A phenylalanine sits amid small and oily residues on a helix of our target, a 14-3-3 domain-containing protein from Rotaria sordida. The binder is a nanobody, and each variant is compared with the best design so far, the baseline. Every structure here, and every gain, loss or tie, is computed rather than measured.

The target, possibly one domain of the protein: MPAAHPIRLGQALGFATFYYEILNARELACHLAKEAFDDALAELDTLNEDSYKDSISLMQLLRDNLTLWTNDAFNNNDVNQLEEH

The starting nanobody: EVQLQASGGGLVQAGGSLRLSCAASGRTSNILFMAWFRQAPGKEREFVTAIFWSDGSTSYTDSVKGRFTISRDNAKNTVYLEMNSLKPEDTAVYYCATYAYDPSSRRYPVSTSAYWGQGTQVTVSS

Predicted starting complex, target first:
Amino acid sequence: MPAAHPIRLGQALGFATFYYEILNARELACHLAKEAFDDALAELDTLNEDSYKDSISLMQLLRDNLTLWTNDAFNNNDVNQLEEH
Amino acid sequence: EVQLQASGGGLVQAGGSLRLSCAASGRTSNILFMAWFRQAPGKEREFVTAIFWSDGSTSYTDSVKGRFTISRDNAKNTVYLEMNSLKPEDTAVYYCATYAYDPSSRRYPVSTSAYWGQGTQVTVSS
């Protein structure tokens, strides 16, 4: 199944969400979401029109969650340290 | 919105078995996984098991591996928890949850939502 196929992207979103929300494995969740997004982006131009809209929507969800999870880590760490500049 | 109905709890002796069920209704097309959690008196709610909608794979917390089995009905949005070799330590209120995404919303921050059912009491006497 192609990396950009909506079923494969939904599977990655499910596993990444489980790692983040249930296992508190933020680094693993971020890695999985980033890998799925990057792999799909690399194959997006070969995706047929029937799947394109769904794939784009799921890729946006992966990226939005990755951004949120990464910012959460940044905020937690930086709150415990003085800001530098 | 997803509604969840959990049932099947009760009182059993140690070593006994119970089967819990959790039926999901409403907007169920974007389920990512369904899970069971439990909460004993005075303790935080803890993860027990999950089943992933995409491929049917499962995950279990260590204390229930080999004793509990999660499964789903392919024709329904229902999961079951078969609990065998029950121990007094398994006494808790058991909650089912569904993690799903909303394809109509792109708002930031997004986008998986957990939907929780009412709990069902499991009591294991020694």
């Amino acid at each position: 199944m192609p990396a950009a196929h909506p079923i494969r992207l939904g599977q990655a979103l499910g596993f990444a969400t489980f790692y983040y929300e249930i296992l508190n494995a933020r680094e693993l969740a971020c890695h999985l979401a980033k890998e799925a997004f990057d792999d799909a982006l690399a194959e997006l131009d070969t995706l047929n029109e029937d799947s394109y809209k769904d794939s784009i929507s799921l890729m946006q969800l992966l990226r939005d969650n990755l951004t949120l999870w990464t910012n959460d880590a940044f905020n937690n760490n930086d709150v415990n340290q003085l800001e530098e500049h | 919105e997803v509604q969840l109905q959990a049932s099947g709890g009760g009182l059993v002796q140690a070593g006994g078995s119970l089967r819990l069920s959790c039926a999901a209704s409403g907007r169920t097309s974007n389920i990512l996984f369904m899970a069971w959690f439990r909460q004993a008196p005075g303790k935080e709610r803890e993860f027990v098991t999950a089943i992933f909608w995409s491929d049917g794979s499962t995950s279990y917390t260590d204390s229930v591996k080999g004793r509990f089995t999660i499964s789903r009905d392919n024709a329904k949005n229902t999961v079951y928890l078969e609990m065998n070799s029950l121990k007094p330590e398994d006494t808790a209120v058991y909650y089912c949850a569904t993690y799903a995404y909303d394809p109509s919303s792109r708002r930031y921050p997004v986008s998986t939502s957990a939907y929780w059912g009412q709990g069902t009491q499991v009591t294991v006497s020694s």

That phenylalanine is the target's F18. Numbering runs sequentially along each chain, with no antibody scheme, and mutations are always in the binder.

Do F33Y and Y108F make the binder stickier? F33, in CDR1, rests on the target's T17, F18 and I22, while Y108, in CDR3, meets its D64. No, it is predicted to be far less sticky. No reliable pose emerges to explain why, though adding one hydroxyl and removing another looks modest.

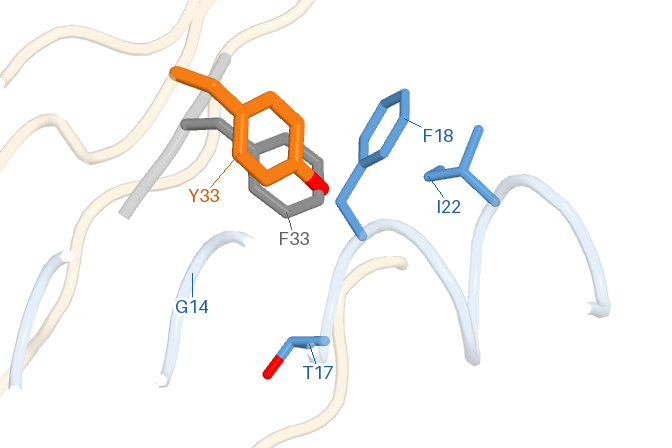
F33Y near the target's T17, F18 and I22, with the old side chain gray, the new one orange and target residues blue. Throughout, dashed lines are the polar contacts of just the one model drawn; a bond that most other predictions lack is treated as absent in the text.

Would L32N and S59R change binding? L32, in CDR1, lies against the target's L13 and G14, and S59, in CDR2, touches its F18. Yes, predicted binding is much weaker. The placement is uncertain, but both mutations bring strongly polar groups to nonpolar surface, which may be costly.

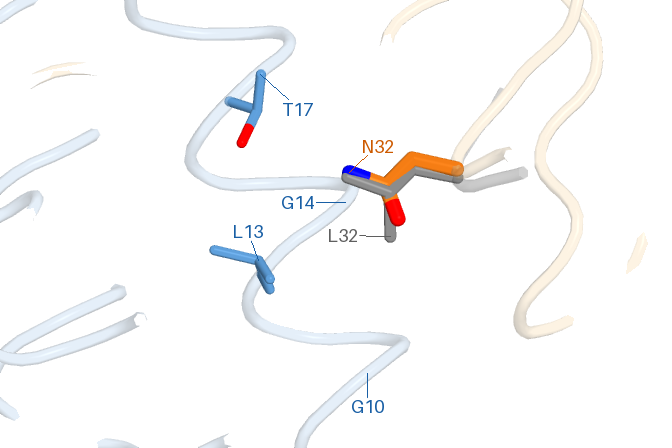
L32N overlaid on the earlier pose, near the target's L13 and G14.

Are D55E and Y99H predicted to strengthen or weaken binding? D55, in CDR2, hydrogen-bonds to the target's Q11, and Y99, in CDR3, covers its E21 and I22. They weaken it greatly. E55 keeps the hydrogen bond, while H99 touches the target's T17 and E21 but misses I22. That lost hydrophobic contact is a plausible cause, though neither mutation is tested alone.

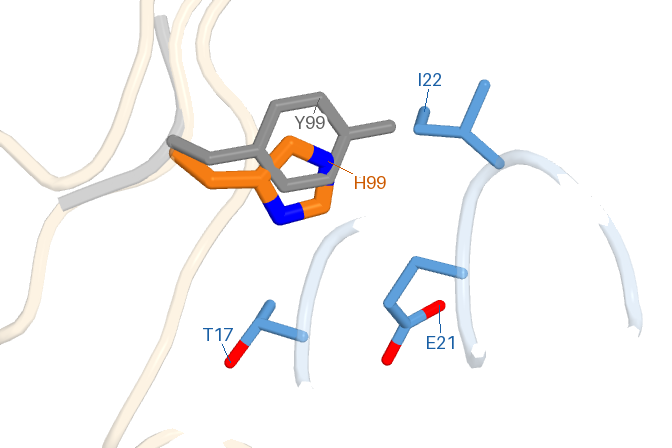
Y99H beside the target's T17, E21 and I22.

Do Y101E and T112G give a stickier binder? In CDR3, Y101 sits on the target's L13, L58 and L61, and T112 on its T17. No, the prediction is less sticky. The pose changes, and neither new residue holds a contact. A carboxylate probably suits those leucines poorly, and glycine has no side chain to offer.

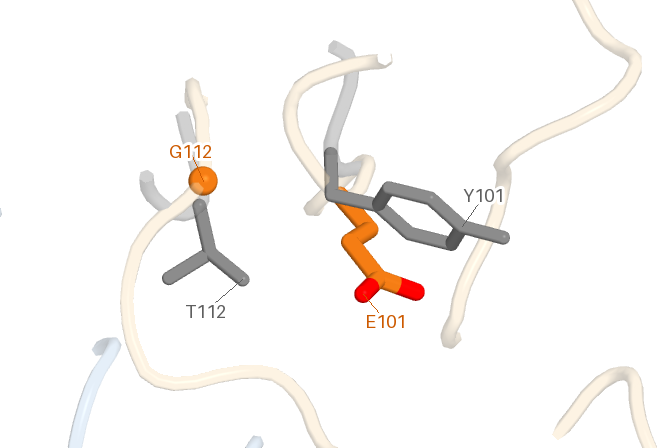
Y101E and T112G, with the old binder overlaid on the variant's pose.

Would F33Q with Y99H bind any differently? F33 touches the target's T17, F18 and I22, and Y99 its E21 and I22. Yes, far more weakly in the model, with no dependable pose. Replacing both rings with more polar side chains may leave the target's I22 poorly covered.

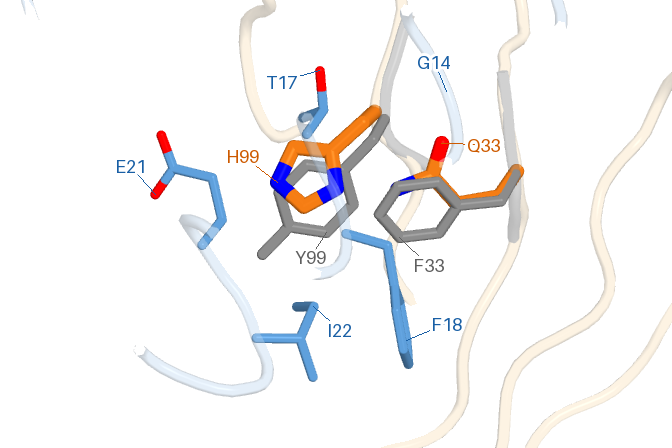
F33Q and Y99H overlaid on the earlier pose, near the target's F18, E21 and I22.

Is the F33L and Y99W variant expected to strengthen or weaken binding? It replaces the same two rings, which share the target's I22. It weakens binding sharply. W99 reaches the target's T17, E21 and I22, but L33 retains only F18. Hydrophobicity alone seems insufficient, so shape probably matters at one or both positions.

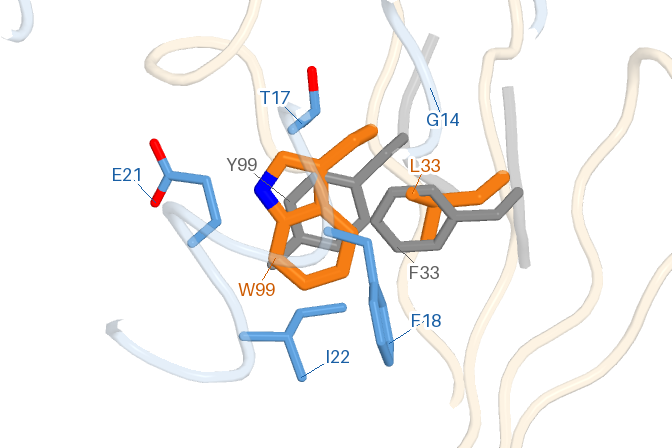
F33L and Y99W beside the target's T17, F18, E21 and I22.

Do Y108L and V110S make the binder stickier? These CDR3 residues touch the target's D64 and L61, respectively. No, it comes out far less sticky in the prediction and cannot be placed reliably. Serine may be a poor substitute for valine against a leucine.

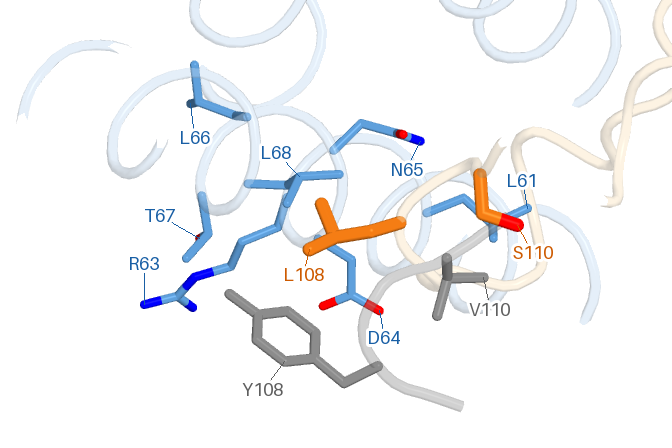
Y108L and V110S overlaid on the earlier pose, near the target's L61 and D64.

Would P103L and T112V alter binding? P103, in CDR3, has no lasting target contact, and T112 rests on the target's T17. Yes, predicted binding is stronger, and this pair enters the baseline. L103 reaches the target's S57 and L61, and V112 adds its L13 to T17, although the binder's Y108 leaves D64. Valine replaces threonine's hydroxyl with a methyl, so added nonpolar contact at either position could explain the gain.

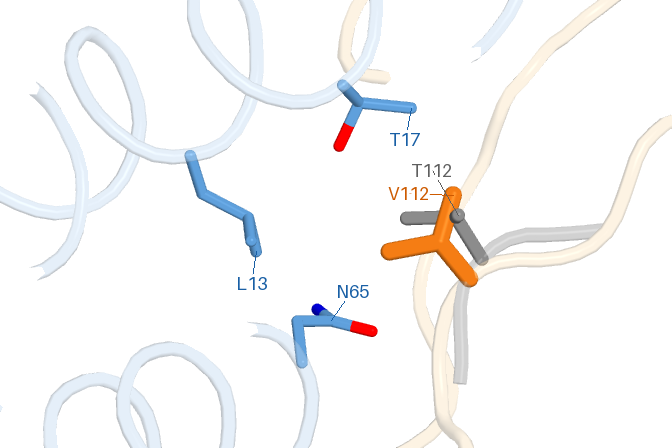
T112V beside the target's L13, T17 and N65.

Are D55L and Y108R predicted to strengthen or weaken binding? D55 hydrogen-bonds to the target's Q11, while Y108 now has no steady partner. They strengthen it, and both are carried forward. L55 lies against the target's I7 and Q11, and R108 forms a salt bridge with its D64, despite the like charge of its R63 nearby.

The binder's S57 now hydrogen-bonds to the target's Q11, and the backbone of V110 to its D64. Together, the gains apparently outweigh Y101 losing the target's L58 and V112 losing its L13.

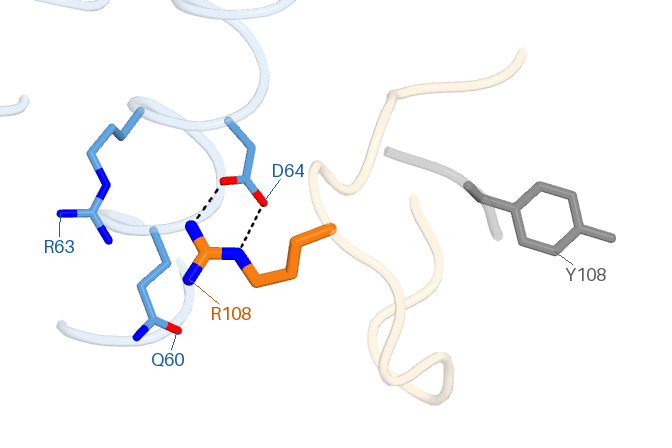
Y108R near the target's Q60, R63 and D64, with the old binder overlaid on the variant's pose.

Do S111L and S113K add stickiness? In CDR3, S111 only grazes the target's N65 and L68, and S113 makes no regular contact. Yes, the variant is predicted to be stickier and becomes the baseline. L111 settles against the target's D64, N65 and L68, and V112 regains its L13, while the binder's P109 gives up L68. K113 finds no steady partner, so leucine filling spare room is the likelier, though unisolated, explanation.

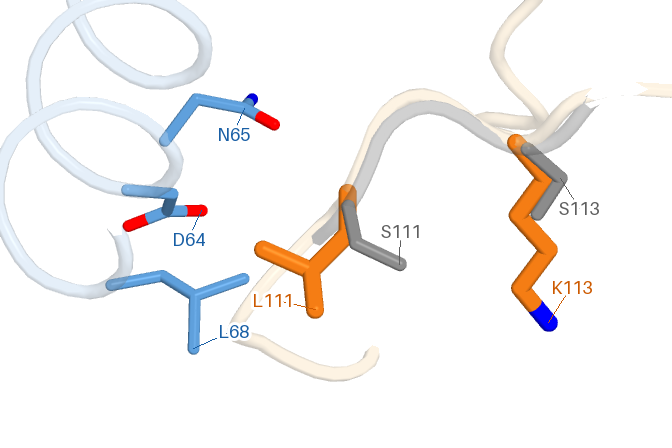
S111L and S113K, with the target's D64, N65 and L68.

Would F52D and Y101F change how the nanobody binds? F52, in CDR2, covers the target's G14, F15 and F18, and Y101 touches its L61. Yes, it is expected to bind far more weakly. There is no trustworthy pose, but putting a charge against two phenylalanines looks more disruptive than removing a hydroxyl.

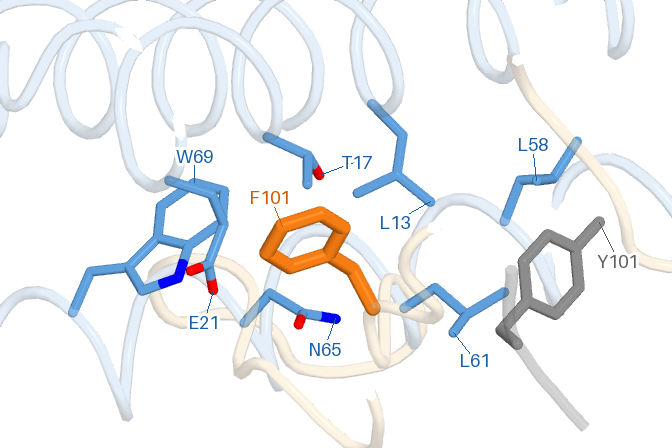
Y101F overlaid on the earlier pose, near the target's L13, L58 and L61.

Are F52H and S57H expected to strengthen or weaken binding? F52 lies on that same aromatic patch, and the binder's S57 hydrogen-bonds to the target's Q11 and touches its F15. They weaken it greatly, leaving the pose unresolved. Histidine may be too polar at 52, too bulky at 57, or both.

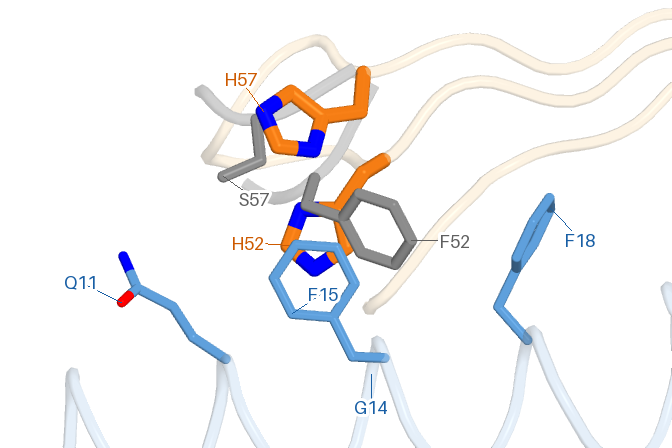
F52H and S57H near the target's Q11, G14, F15 and F18.

Do Y101D and P109A make a stickier binder? In CDR3, Y101 meets the target's L61 and P109 its D64. No, the model finds it far less sticky. D101 still touches L61, but A109 merely brushes the target's L68, and the binder's V110 loses both L61 and its backbone bond to D64. Contacts also shift around the binder's L32 and S54. A charge beside leucine, or a loop loosened by losing proline, could be responsible.

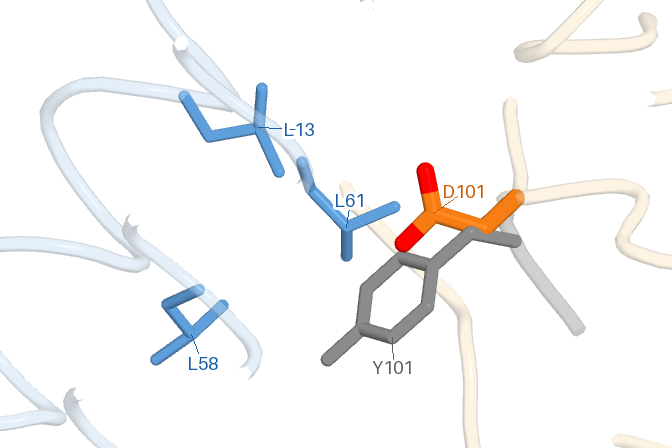
Y101D beside the target's L13, L58 and L61.

Would F33K and F52H leave binding any different? Both rings touch the target's G14 and F18, with F33 also on T17 and I22, and F52 on F15. Yes, computed binding is much weaker, and no convincing pose appears. The target's F18 probably favors nonpolar neighbors over lysine and histidine.

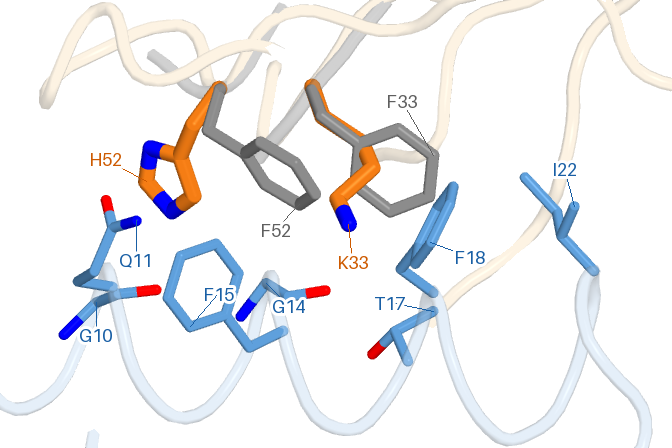
F33K and F52H overlaid on the earlier pose, near the target's G14, F15, F18 and I22.

Are F33Y and R108Y predicted to strengthen or weaken binding? F33 spans the target's G14, T17, F18 and I22, and R108 pairs with its D64. They weaken it by a wide margin. Y33 loses T17, and Y108 touches D64 without a salt bridge. The binder's L32, L111 and V112 each shed a contact too. Both variants containing F33Y fare badly, suggesting that the hydroxyl fits poorly, though it is never tested alone.

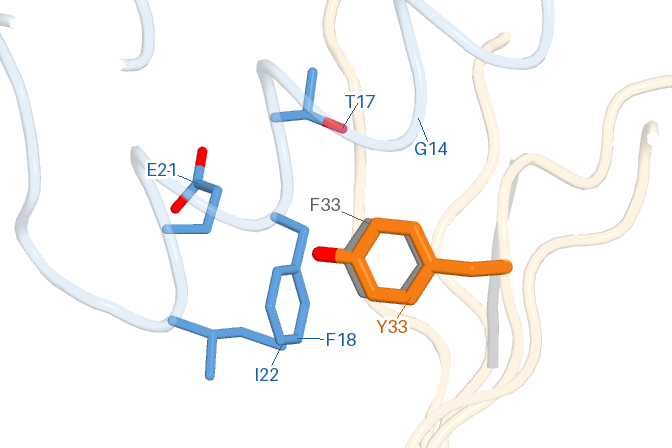
F33Y beside the target's G14, T17, F18 and I22.

Do L55Q and R108W make the binder stickier? L55 touches the target's I7 and Q11, bonding to Q11 through its backbone, and R108 holds the salt bridge to its D64. No, it is predicted to be about equally sticky, and the baseline stands. Q55 touches only Q11, and the binder's S54 and S57 lose their hydrogen bonds to that residue. W108 lies across the target's S57, Q60 and L61, which may compensate, so the salt bridge appears replaceable.

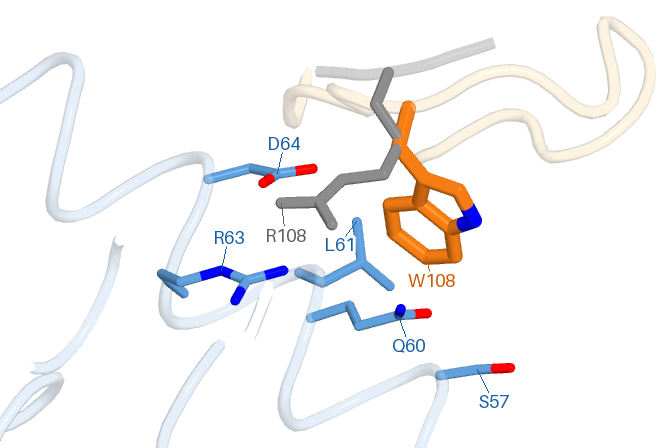
R108W near the target's S57, Q60, L61 and D64.

The best design carries D55L, P103L, Y108R, S111L, T112V and S113K. It has a confidently modelled interface and is predicted to bind far better than the start.

Its sequence: EVQLQASGGGLVQAGGSLRLSCAASGRTSNILFMAWFRQAPGKEREFVTAIFWSLGSTSYTDSVKGRFTISRDNAKNTVYLEMNSLKPEDTAVYYCATYAYDLSSRRRPVLVKAYWGQGTQVTVSS

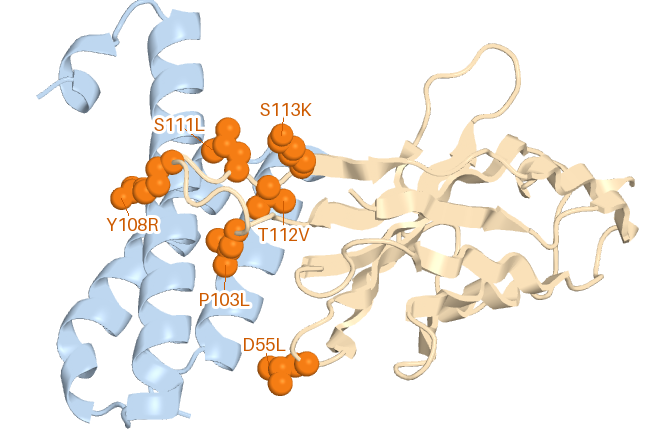
The final complex, with the target pale blue, the binder pale orange and the changed side chains as orange spheres.

So what does this target want? The predictions favor aromatic cover around its F18 and I22, supplied by the binder's F33, F52 and Y99 with framework residues F37 and F47. They also favor nonpolar side chains on the surrounding helices: L32 and V112 on the target's L13, Y101 and V110 on its L61, L111 on its L68, and L55 on its I7.

Polar contacts complete the modelled fit. The binder's S54 and S57 hydrogen-bond to the target's Q11, and the CDR3 backbone bonds to its D64 and N65. Position 108 can apparently use arginine for a salt bridge or tryptophan for broad contact. L103 and K113 show no steady contact in the final model, so their value is unclear.

The predictions disfavor replacing the phenylalanines at 33 and 52, putting an acid at 101, or making 32 and 110 polar. Because all mutations come in pairs, these are patterns across variants, and no single residue's contribution is established.